Scientist: The target is a DUF4440 domain-containing protein: MTPRSATTDDEAALEQLEQRQAQAWADGDGAAWAATFTDDADFVDWMGGRLHGRPAIEESFQQGFDTFMAATRMSPAAERVVRFVTPDVALVITSGNCVLRPGETRCRPEELSLQTKVAVRRAGNWLFTSFHNSRMRQADPA

The starting nanobody, numbered sequentially along its chain, is: QVQLVESGGGLVQAGGSLRLSCAASGSLANINPVGWYRQAPGKQRELVAAIFGAFLIDYADSVKGRFTLSRDNAKNTVYLQMNSLKPEDTAVYYCNVPRGPGYWGQGTQVTVSS

Predicted structure:
């Protein structure tokens, strides 16, 4: 018996998944954003809030895109690590990224994120089943 | 079905502090986008502060450094801590968790005397 091993195709699929997320955000499209998640996924924010399931993720993000997040976009990450826990489960860890406001081209240093995302391969397709967003901790002011 | 209750307003002297609360009840199990707005007499409602999950916290320029958003998930409540209050902060304050054309709480009056 030969167990499946993660491949360069899997790494490319994860990159495409992240690109679909960024595009959905830039488009303000809550349905497309939620489609990058499994139906039972969790989104967890740095204040301990949790959205469970694709419908809740879609509704909440669409409300954000219609209001406070209009015309924002996700920045590229400064660092990205992919680690396969199994051939069908991957951690995608990104840091130094942010939400860019209209007209901004650089992140504000106090708003930099550190994110752990869990991706799963189901029926040959990679989707995120957990998205945990945190803030990079800043040193106390002098 | 979500009910929002603003509280914590009152009369305070300039330089003082207040903490406003926006408590959600009903079927709200997850944290939704939250904005605090204010409306002074004869003026349009203006955004003061907004938070959406882990991605966005933003403040109007006029309140940056004086107002701070925070959240208590156990109480399903978002707070607006208002420090160094000025007479121009006098207004009715509302929180909003947008659904459809917008859902508004009853508001809470903040009055800052000089």
């Amino acid at each position: 018996m030969t167990p499946r091993s993660a491949t360069t195709d899997d790494e490319a699929a994860l990159e495409q998944l992240e690109q679909r997320q960024a595009q959905a955000w830039a488009d303000g499209d809550g349905a497309a954003w939620a489609a990058t998640f499994t139906d039972d996924a969790d989104f967890v924010d740095w204040m301990g809030g949790r959205l469970h399931g694709r419908p809740a993720i879609e509704e909440s993000f669409q409300q954000g895109f219609d209001t406070f997040m209009a015309a924002t976009r996700m920045s590229p990450a400064a660092e990205r690590v992919v680690r396969f826990v199994t051939p069908d489960v991957a951690l995608v860890i990104t840091s130094g990224n942010c939400v860019l406001r209209p007209g901004e081209t650089r992140c504000r240093p106090e708003e930099l994120s550190l994110q752990t995302k869990v991706a799963v391969r189901r029926a040959g397709n990679w989707l995120f089943t957990s998205f945990h967003n945190s803030r990079m901790r800043q040193a106390d002011p002098a | 079905q979500v009910q929002l209750v603003e509280s914590g307003g009152g009369l305070v002297q300039a330089g003082g502090s207040l903490r406003l609360s926006c408590a959600a009840s009903g079927s709200l199990a997850n944290i939704n986008p939250v904005g605090w707005y204010r409306q002074a007499p004869g003026k349009q409602r203006e955004l003061v502060a907004a938070i959406f999950g882990a991605f966005l916290i933003d403040y109007a320029d006029s309140v940056k450094g004086r107002f701070t958003l925070s959240r208590d998930n156990a109480k399903n409540t978002v707070y607006l801590q208002m420090n160094s209050l000025k007479p121009e902060d006098t207004a009715v304050y509302y929180c909003n968790v947008p659904r459809g054309p917008g859902y508004w709480g009853q508001g809470t009056q903040v009055t800052v005397s000089s």

All structures and binding effects here are computed rather than measured.

What happens with valine in place of the binder's Pro33 in CDR1 and leucine in place of Val97 in CDR3?

Colleague: Predicted binding is essentially unchanged. Val33 keeps proline's contact with target Phe68 but loses target Gln63, which Val97 only grazes. Leu97 finds no steady partner. The starting design remains the parent sequence.

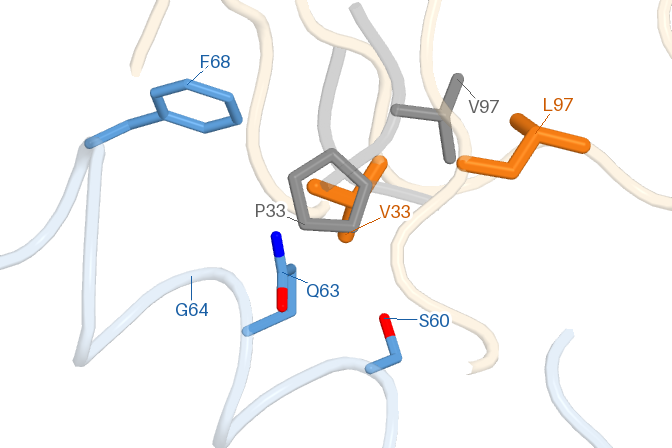
Valine at 33 and leucine at 97 near target Gln63 and Phe68, with old side chains gray, new ones orange and target residues blue. Throughout, dashed lines are the polar contacts of just the one model drawn; the text goes by what most predictions agree on, which may be fewer bonds.

Scientist: And alanine in place of Gly53, in CDR2?

Colleague: Predicted affinity is about the same. Glycine skims target Asp45 and Trp46, whereas alanine's methyl reaches target Phe43. Binder Ile31 also gains contacts, but without evident benefit, so the edit is dropped.

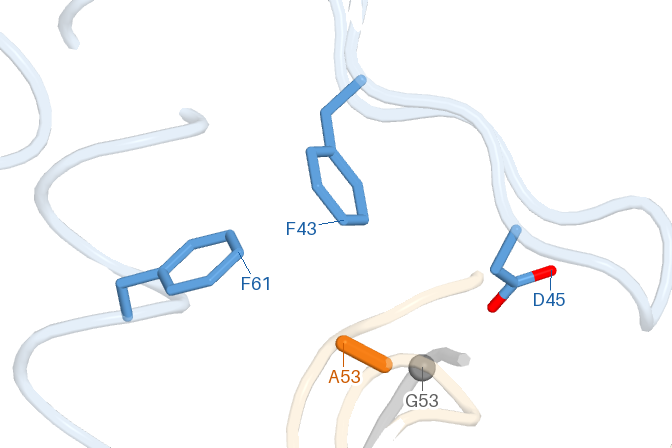
Alanine at 53 with target Phe43, Asp45 and Phe61.

Scientist: What about asparagine in place of Phe55 in CDR2, with tryptophan in place of Arg99 in CDR3?

Colleague: Predicted binding is greatly reduced. Phe55 occupies a largely aromatic target pocket that includes Trp25, Phe43 and Phe61, while Arg99 hardly meets the target. The mutant cannot be placed reliably, and neither edit can be blamed alone.

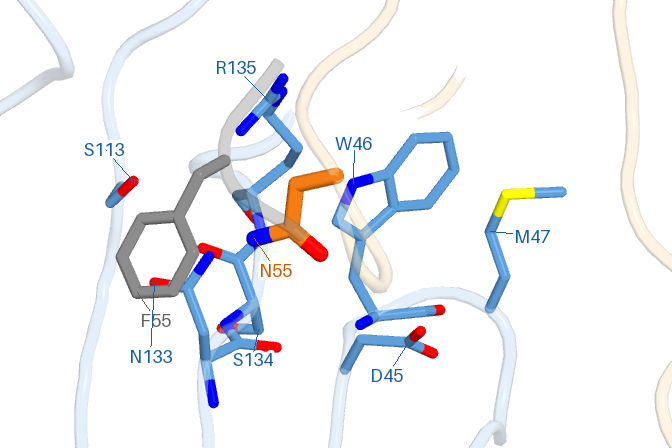
Asparagine at 55, overlaid on the parent's pose, near target Trp46 and Asn133.

Scientist: Phenylalanine in place of Leu56, in CDR2?

Colleague: Predicted affinity holds level. Leucine touches target Met69, and the larger ring adds target Phe68 and Val99. The broader contact brings no clear advantage, so leucine stays.

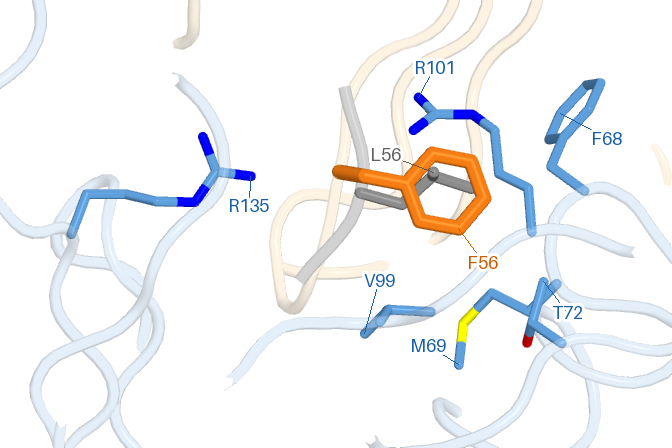
Phenylalanine at 56 with target Phe68, Met69 and Val99.

Scientist: How does methionine in place of Pro98 fare?

Colleague: It is expected to reduce affinity. This CDR3 proline rests against target Thr67, and its backbone hydrogen-bonds to target Gln63. The mutant's placement is uncertain; perhaps the rigid ring helps shape the loop.

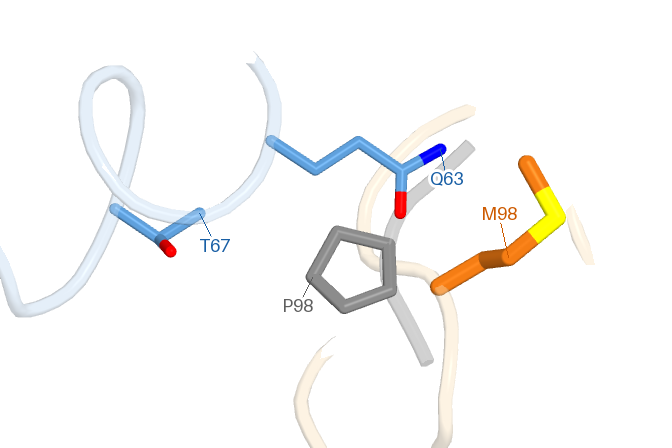
Methionine at 98 with target Gln63 and Thr67.

Scientist: Aspartate in place of Asn32 in CDR1, together with glycine in place of Ala54 in CDR2?

Colleague: Predicted binding is effectively unchanged. Asp32 turns a faint contact with target Ser60 into a hydrogen bond. Position 54 loses its packing, and its backbone bonds shift from target Trp46 and Asn133 to Asp45, Trp46 and Arg135. Gains and losses may cancel, and neither edit is kept.

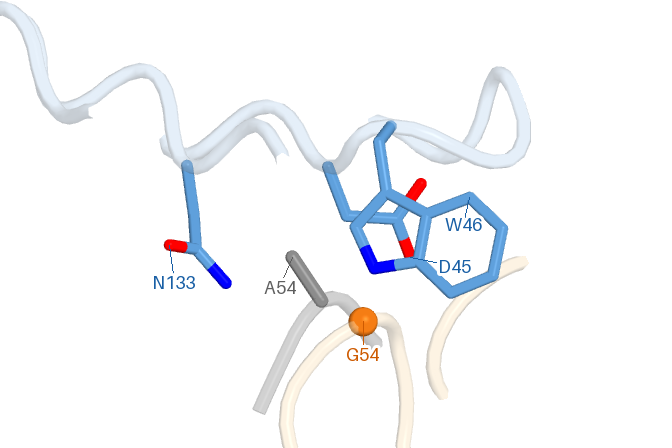
Glycine at 54 with target Asp45, Trp46 and Asn133.

Scientist: Tryptophan in place of Phe52 and lysine in place of Leu56, both in CDR2?

Colleague: Predicted affinity is far lower. Phe52 nestles against target Ser60, Phe61 and Met69, sharing that methionine with Leu56. No dependable binding mode emerges for the mutant. The indole may be too bulky, or lysine's charge ill suited to this nonpolar patch, but the two effects cannot be separated.

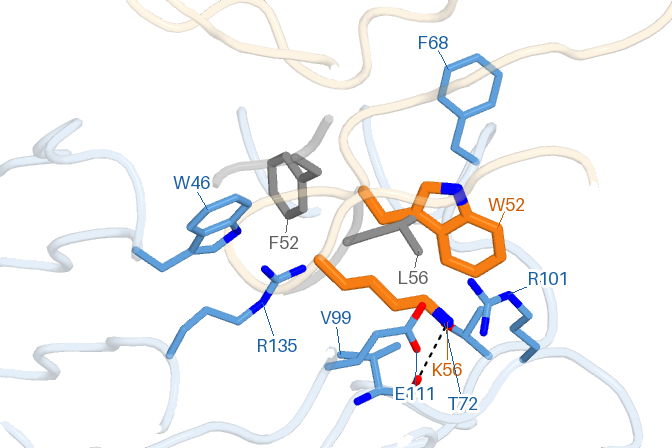
Tryptophan at 52 and lysine at 56 with target Trp46, Phe68, Val99 and Arg101.

Scientist: Leucine in place of Ile57, in CDR2?

Colleague: Predicted affinity is similar. Both isomers lie against target Trp46, though leucine lacks the backbone hydrogen bond to target Arg101. The parent sequence keeps isoleucine.

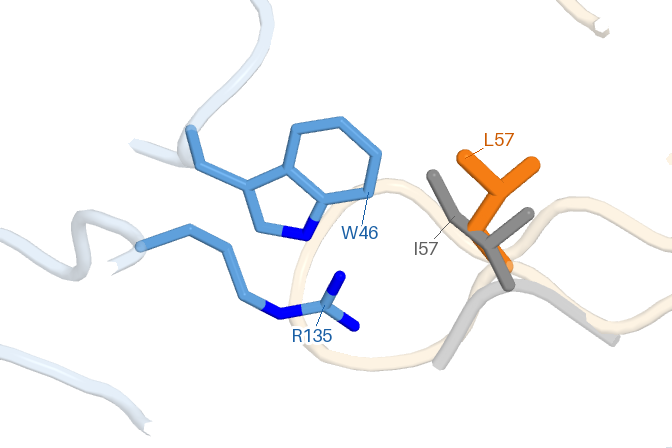
Leucine at 57 with target Trp46 and Arg135.

Scientist: What about histidine in place of Phe55?

Colleague: That is expected to reduce affinity sharply. Phenylalanine sits among the target's Trp25, Phe43, Phe61, Val99 and Phe131, while histidine's contacts are uncertain because the mutant has no trustworthy pose. Histidine is aromatic too, but burying its polar nitrogens in such greasy surroundings is probably costly.

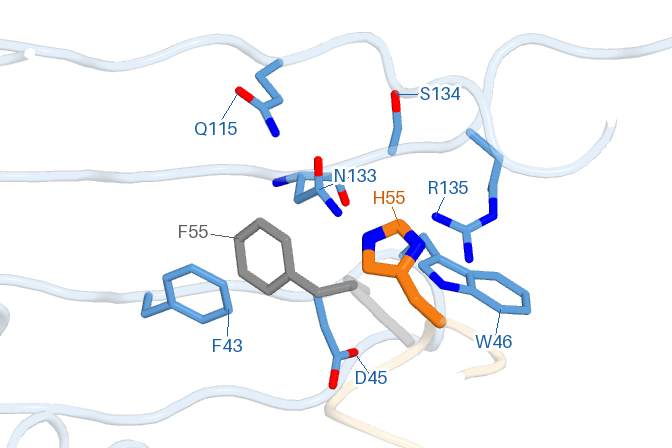
Histidine at 55, overlaid on the parent's pose, near target Phe43, Trp46 and Asn133.

Scientist: Glutamate in place of Gly35, in CDR1?

Colleague: Predicted binding is severely reduced. Glycine only brushes target Phe68, and the mutant complex cannot be modelled with confidence. A long, charged side chain may find neither room nor a partner beside that ring, or it may disturb the nanobody's own fold.

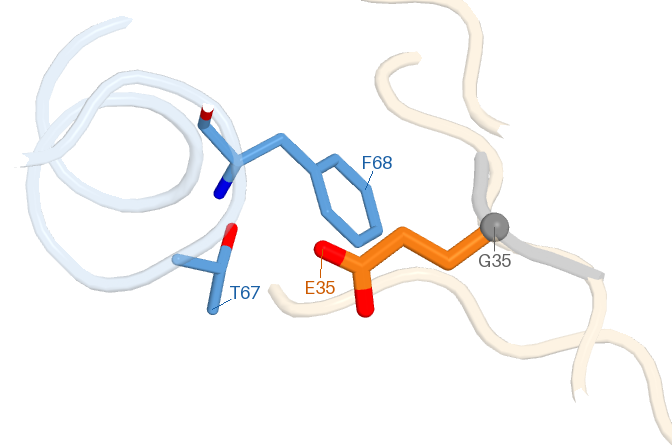
Glutamate at 35, overlaid on the parent's pose, with target Thr67 and Phe68.

Scientist: And glycine in place of Phe55?

Colleague: Predicted affinity is higher. The ring's pocket contacts disappear, but the Gly55 backbone hydrogen-bonds to target Trp46 and Arg135. Binder Ala54 now reaches target Phe61, and binder Leu56 reaches target Val99. Glycine's flexibility may let the loop settle differently, without the polar side chain that histidine or asparagine brings to the pocket. This mutant becomes the parent sequence.

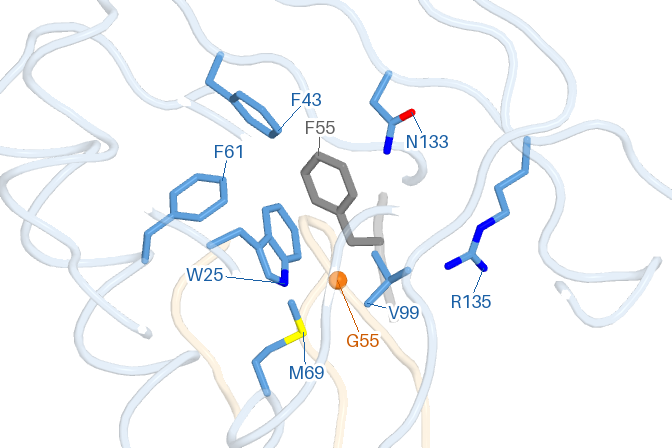
Glycine at 55 with target Trp25, Phe43, Phe61, Val99 and Arg135.

Scientist: How about threonine in place of Phe52?

Colleague: Predicted affinity is much lower. In the parent sequence, the ring spans target Ser60, Phe61, Gly64 and Met69. With threonine, the binder has no convincing position on the target. A short, polar side chain probably cannot cover that surface.

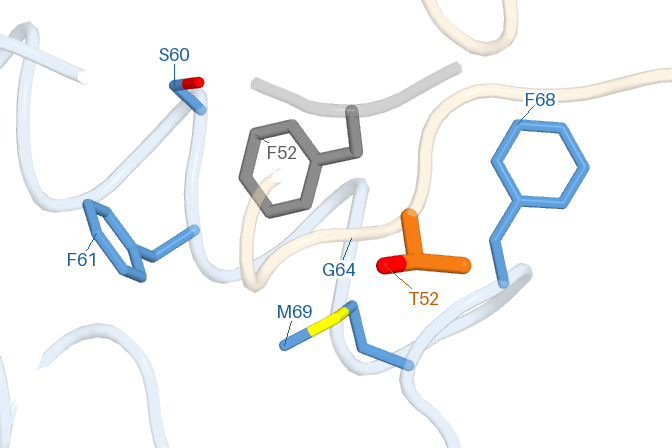
Threonine at 52, overlaid on the parent's pose, with target Ser60, Phe61, Gly64 and Met69.

Scientist: Tryptophan in place of Asp58, in CDR2?

Colleague: Predicted binding is improved. Aspartate's salt bridge with target Arg101 gives way to an indole lying against target Phe68. Elsewhere, binder Pro33 picks up target Ser60, while Phe52 loses target Gly64 and Gly55 loses its bond to target Arg135. Covering the aromatic Phe68 seems to be worth more than the charge pair. Trp58 joins Gly55 in the parent sequence.

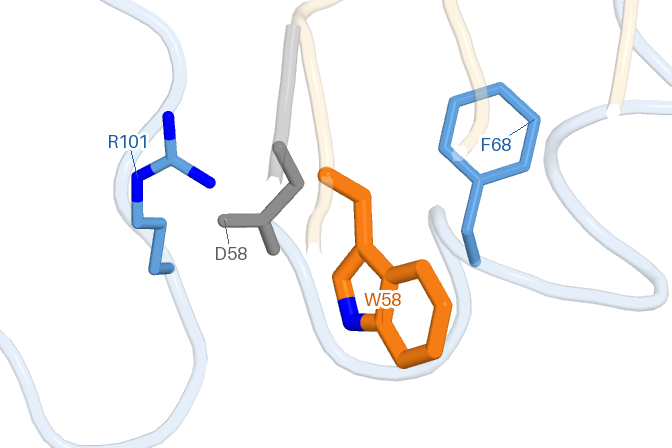
Tryptophan at 58 with target Phe68 and Arg101.

Scientist: What does threonine in place of Gly53 do?

Colleague: It is expected to reduce affinity greatly. The Gly53 backbone by now hydrogen-bonds to target Trp46, and the mutant's pose is unreliable. Alanine is tolerated here in the starting design, so threonine's branched side chain may be too large, or the loop may have less room once Gly55 is present.

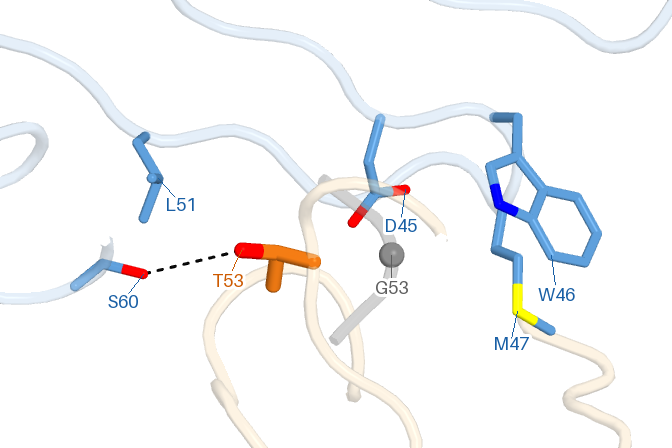
Threonine at 53 with target Asp45, Trp46 and Met47.

Scientist: Leucine in place of Ala29 and serine in place of Asn32, both in CDR1?

Colleague: Together they are expected to enhance affinity. Ala29's backbone hydrogen bond to target Arg50 is lost, and Leu29 has no lasting contact. Asn32's hydrogen bond to target Ser60 goes too, with Ser32 merely grazing target Gln63. Binder Pro33 loses target Ser60, while framework Asn73 gains a bond to the backbone of target Gly48. These contacts do not readily explain the gain, and neither edit can be credited alone. Both enter the parent sequence.

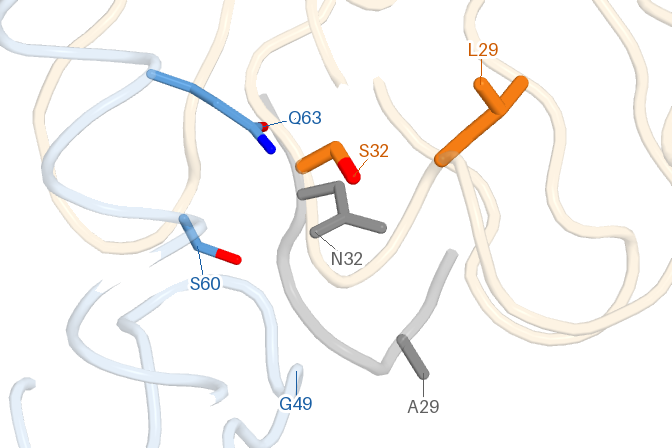
Leucine at 29 and serine at 32 with target Gly49, Ser60 and Gln63.

Scientist: Glutamine in place of Ile31, also in CDR1?

Colleague: Predicted binding is strongly reduced. Yet glutamine, like isoleucine, touches target Leu51 and bonds through its backbone to target Ser60. Binder Leu56 loses target Phe68, and Gly55 regains its bond to target Arg135. Such small shifts hardly account for the drop, although a polar amide may be a poorer neighbour for leucine.

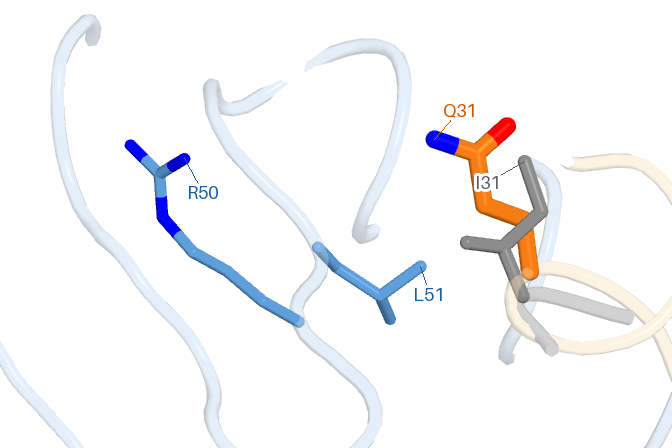
Glutamine at 31 with target Arg50 and Leu51.

Scientist: And histidine in place of Phe52, with arginine in place of Gly53?

Colleague: Predicted affinity is far lower. His52 keeps contact with target Phe61, Phe68 and Met69 and hydrogen-bonds to the target's Ser60 backbone. Arg53 trades glycine's bond to target Trp46 for a salt bridge with target Asp45 and packing against target Phe43 and Leu51. Binder Ala54 and Gly55 gain some contacts, but Ala54 loses target Phe43, and Ile31 loses target Leu51 and Ser60. Arginine may displace its neighbours, or histidine may be too polar for its site; either could be responsible.

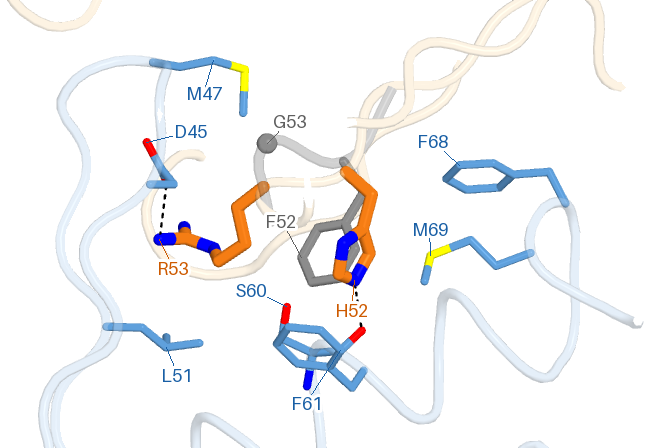
Histidine at 52 and arginine at 53 with target Asp45, Leu51, Ser60, Phe61 and Phe68.

Scientist: Which design comes out best overall?

Colleague: The one with leucine in place of Ala29, serine in place of Asn32, glycine in place of Phe55 and tryptophan in place of Asp58. Its predicted affinity is far higher than the starting design's, and its interface is modelled with confidence. Its sequence is: QVQLVESGGGLVQAGGSLRLSCAASGSLLNISPVGWYRQAPGKQRELVAAIFGAGLIWYADSVKGRFTLSRDNAKNTVYLQMNSLKPEDTAVYYCNVPRGPGYWGQGTQVTVSS

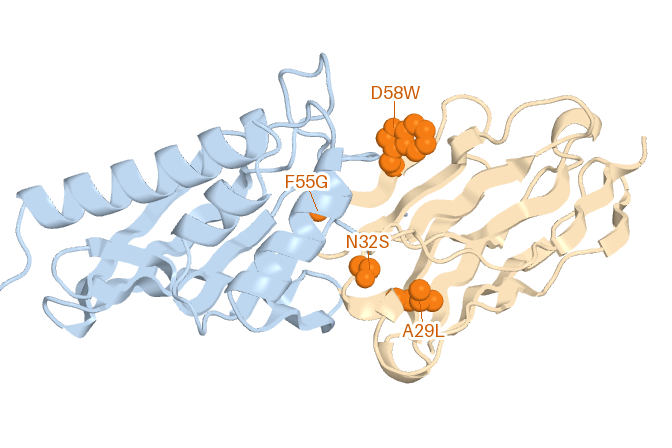
The final complex, with the target pale blue, the binder pale orange and the side chains that differ from the start as orange spheres.

Scientist: So what does this target want from a binder?

Colleague: The predictions favor a mostly nonpolar CDR2 covering the target's Phe61, Phe68 and Met69. That means phenylalanine at 52, a hydrophobic residue at 56 and tryptophan at 58, with an aliphatic residue at 57 against target Trp46. Positions 53 to 55 do best small: Gly53 offers its backbone to target Trp46, Ala54 meets target Phe43 and Phe61, and glycine at 55 outperforms even a well-packed ring.

Around that core, the predictions favor keeping hydrophobic Ile31 against target Leu51 and Pro98 against target Gln63 and Thr67. The final model also has salt bridges from binder Arg71 to target Asp45 and from binder Arg99 to target Glu59, though no mutant isolates their worth.

They argue against polar side chains at 31, 52 and 55, glutamate at 35 and bulk at 53. Extra contacts alone are a poor guide, since several mutants add them with no rise in predicted affinity.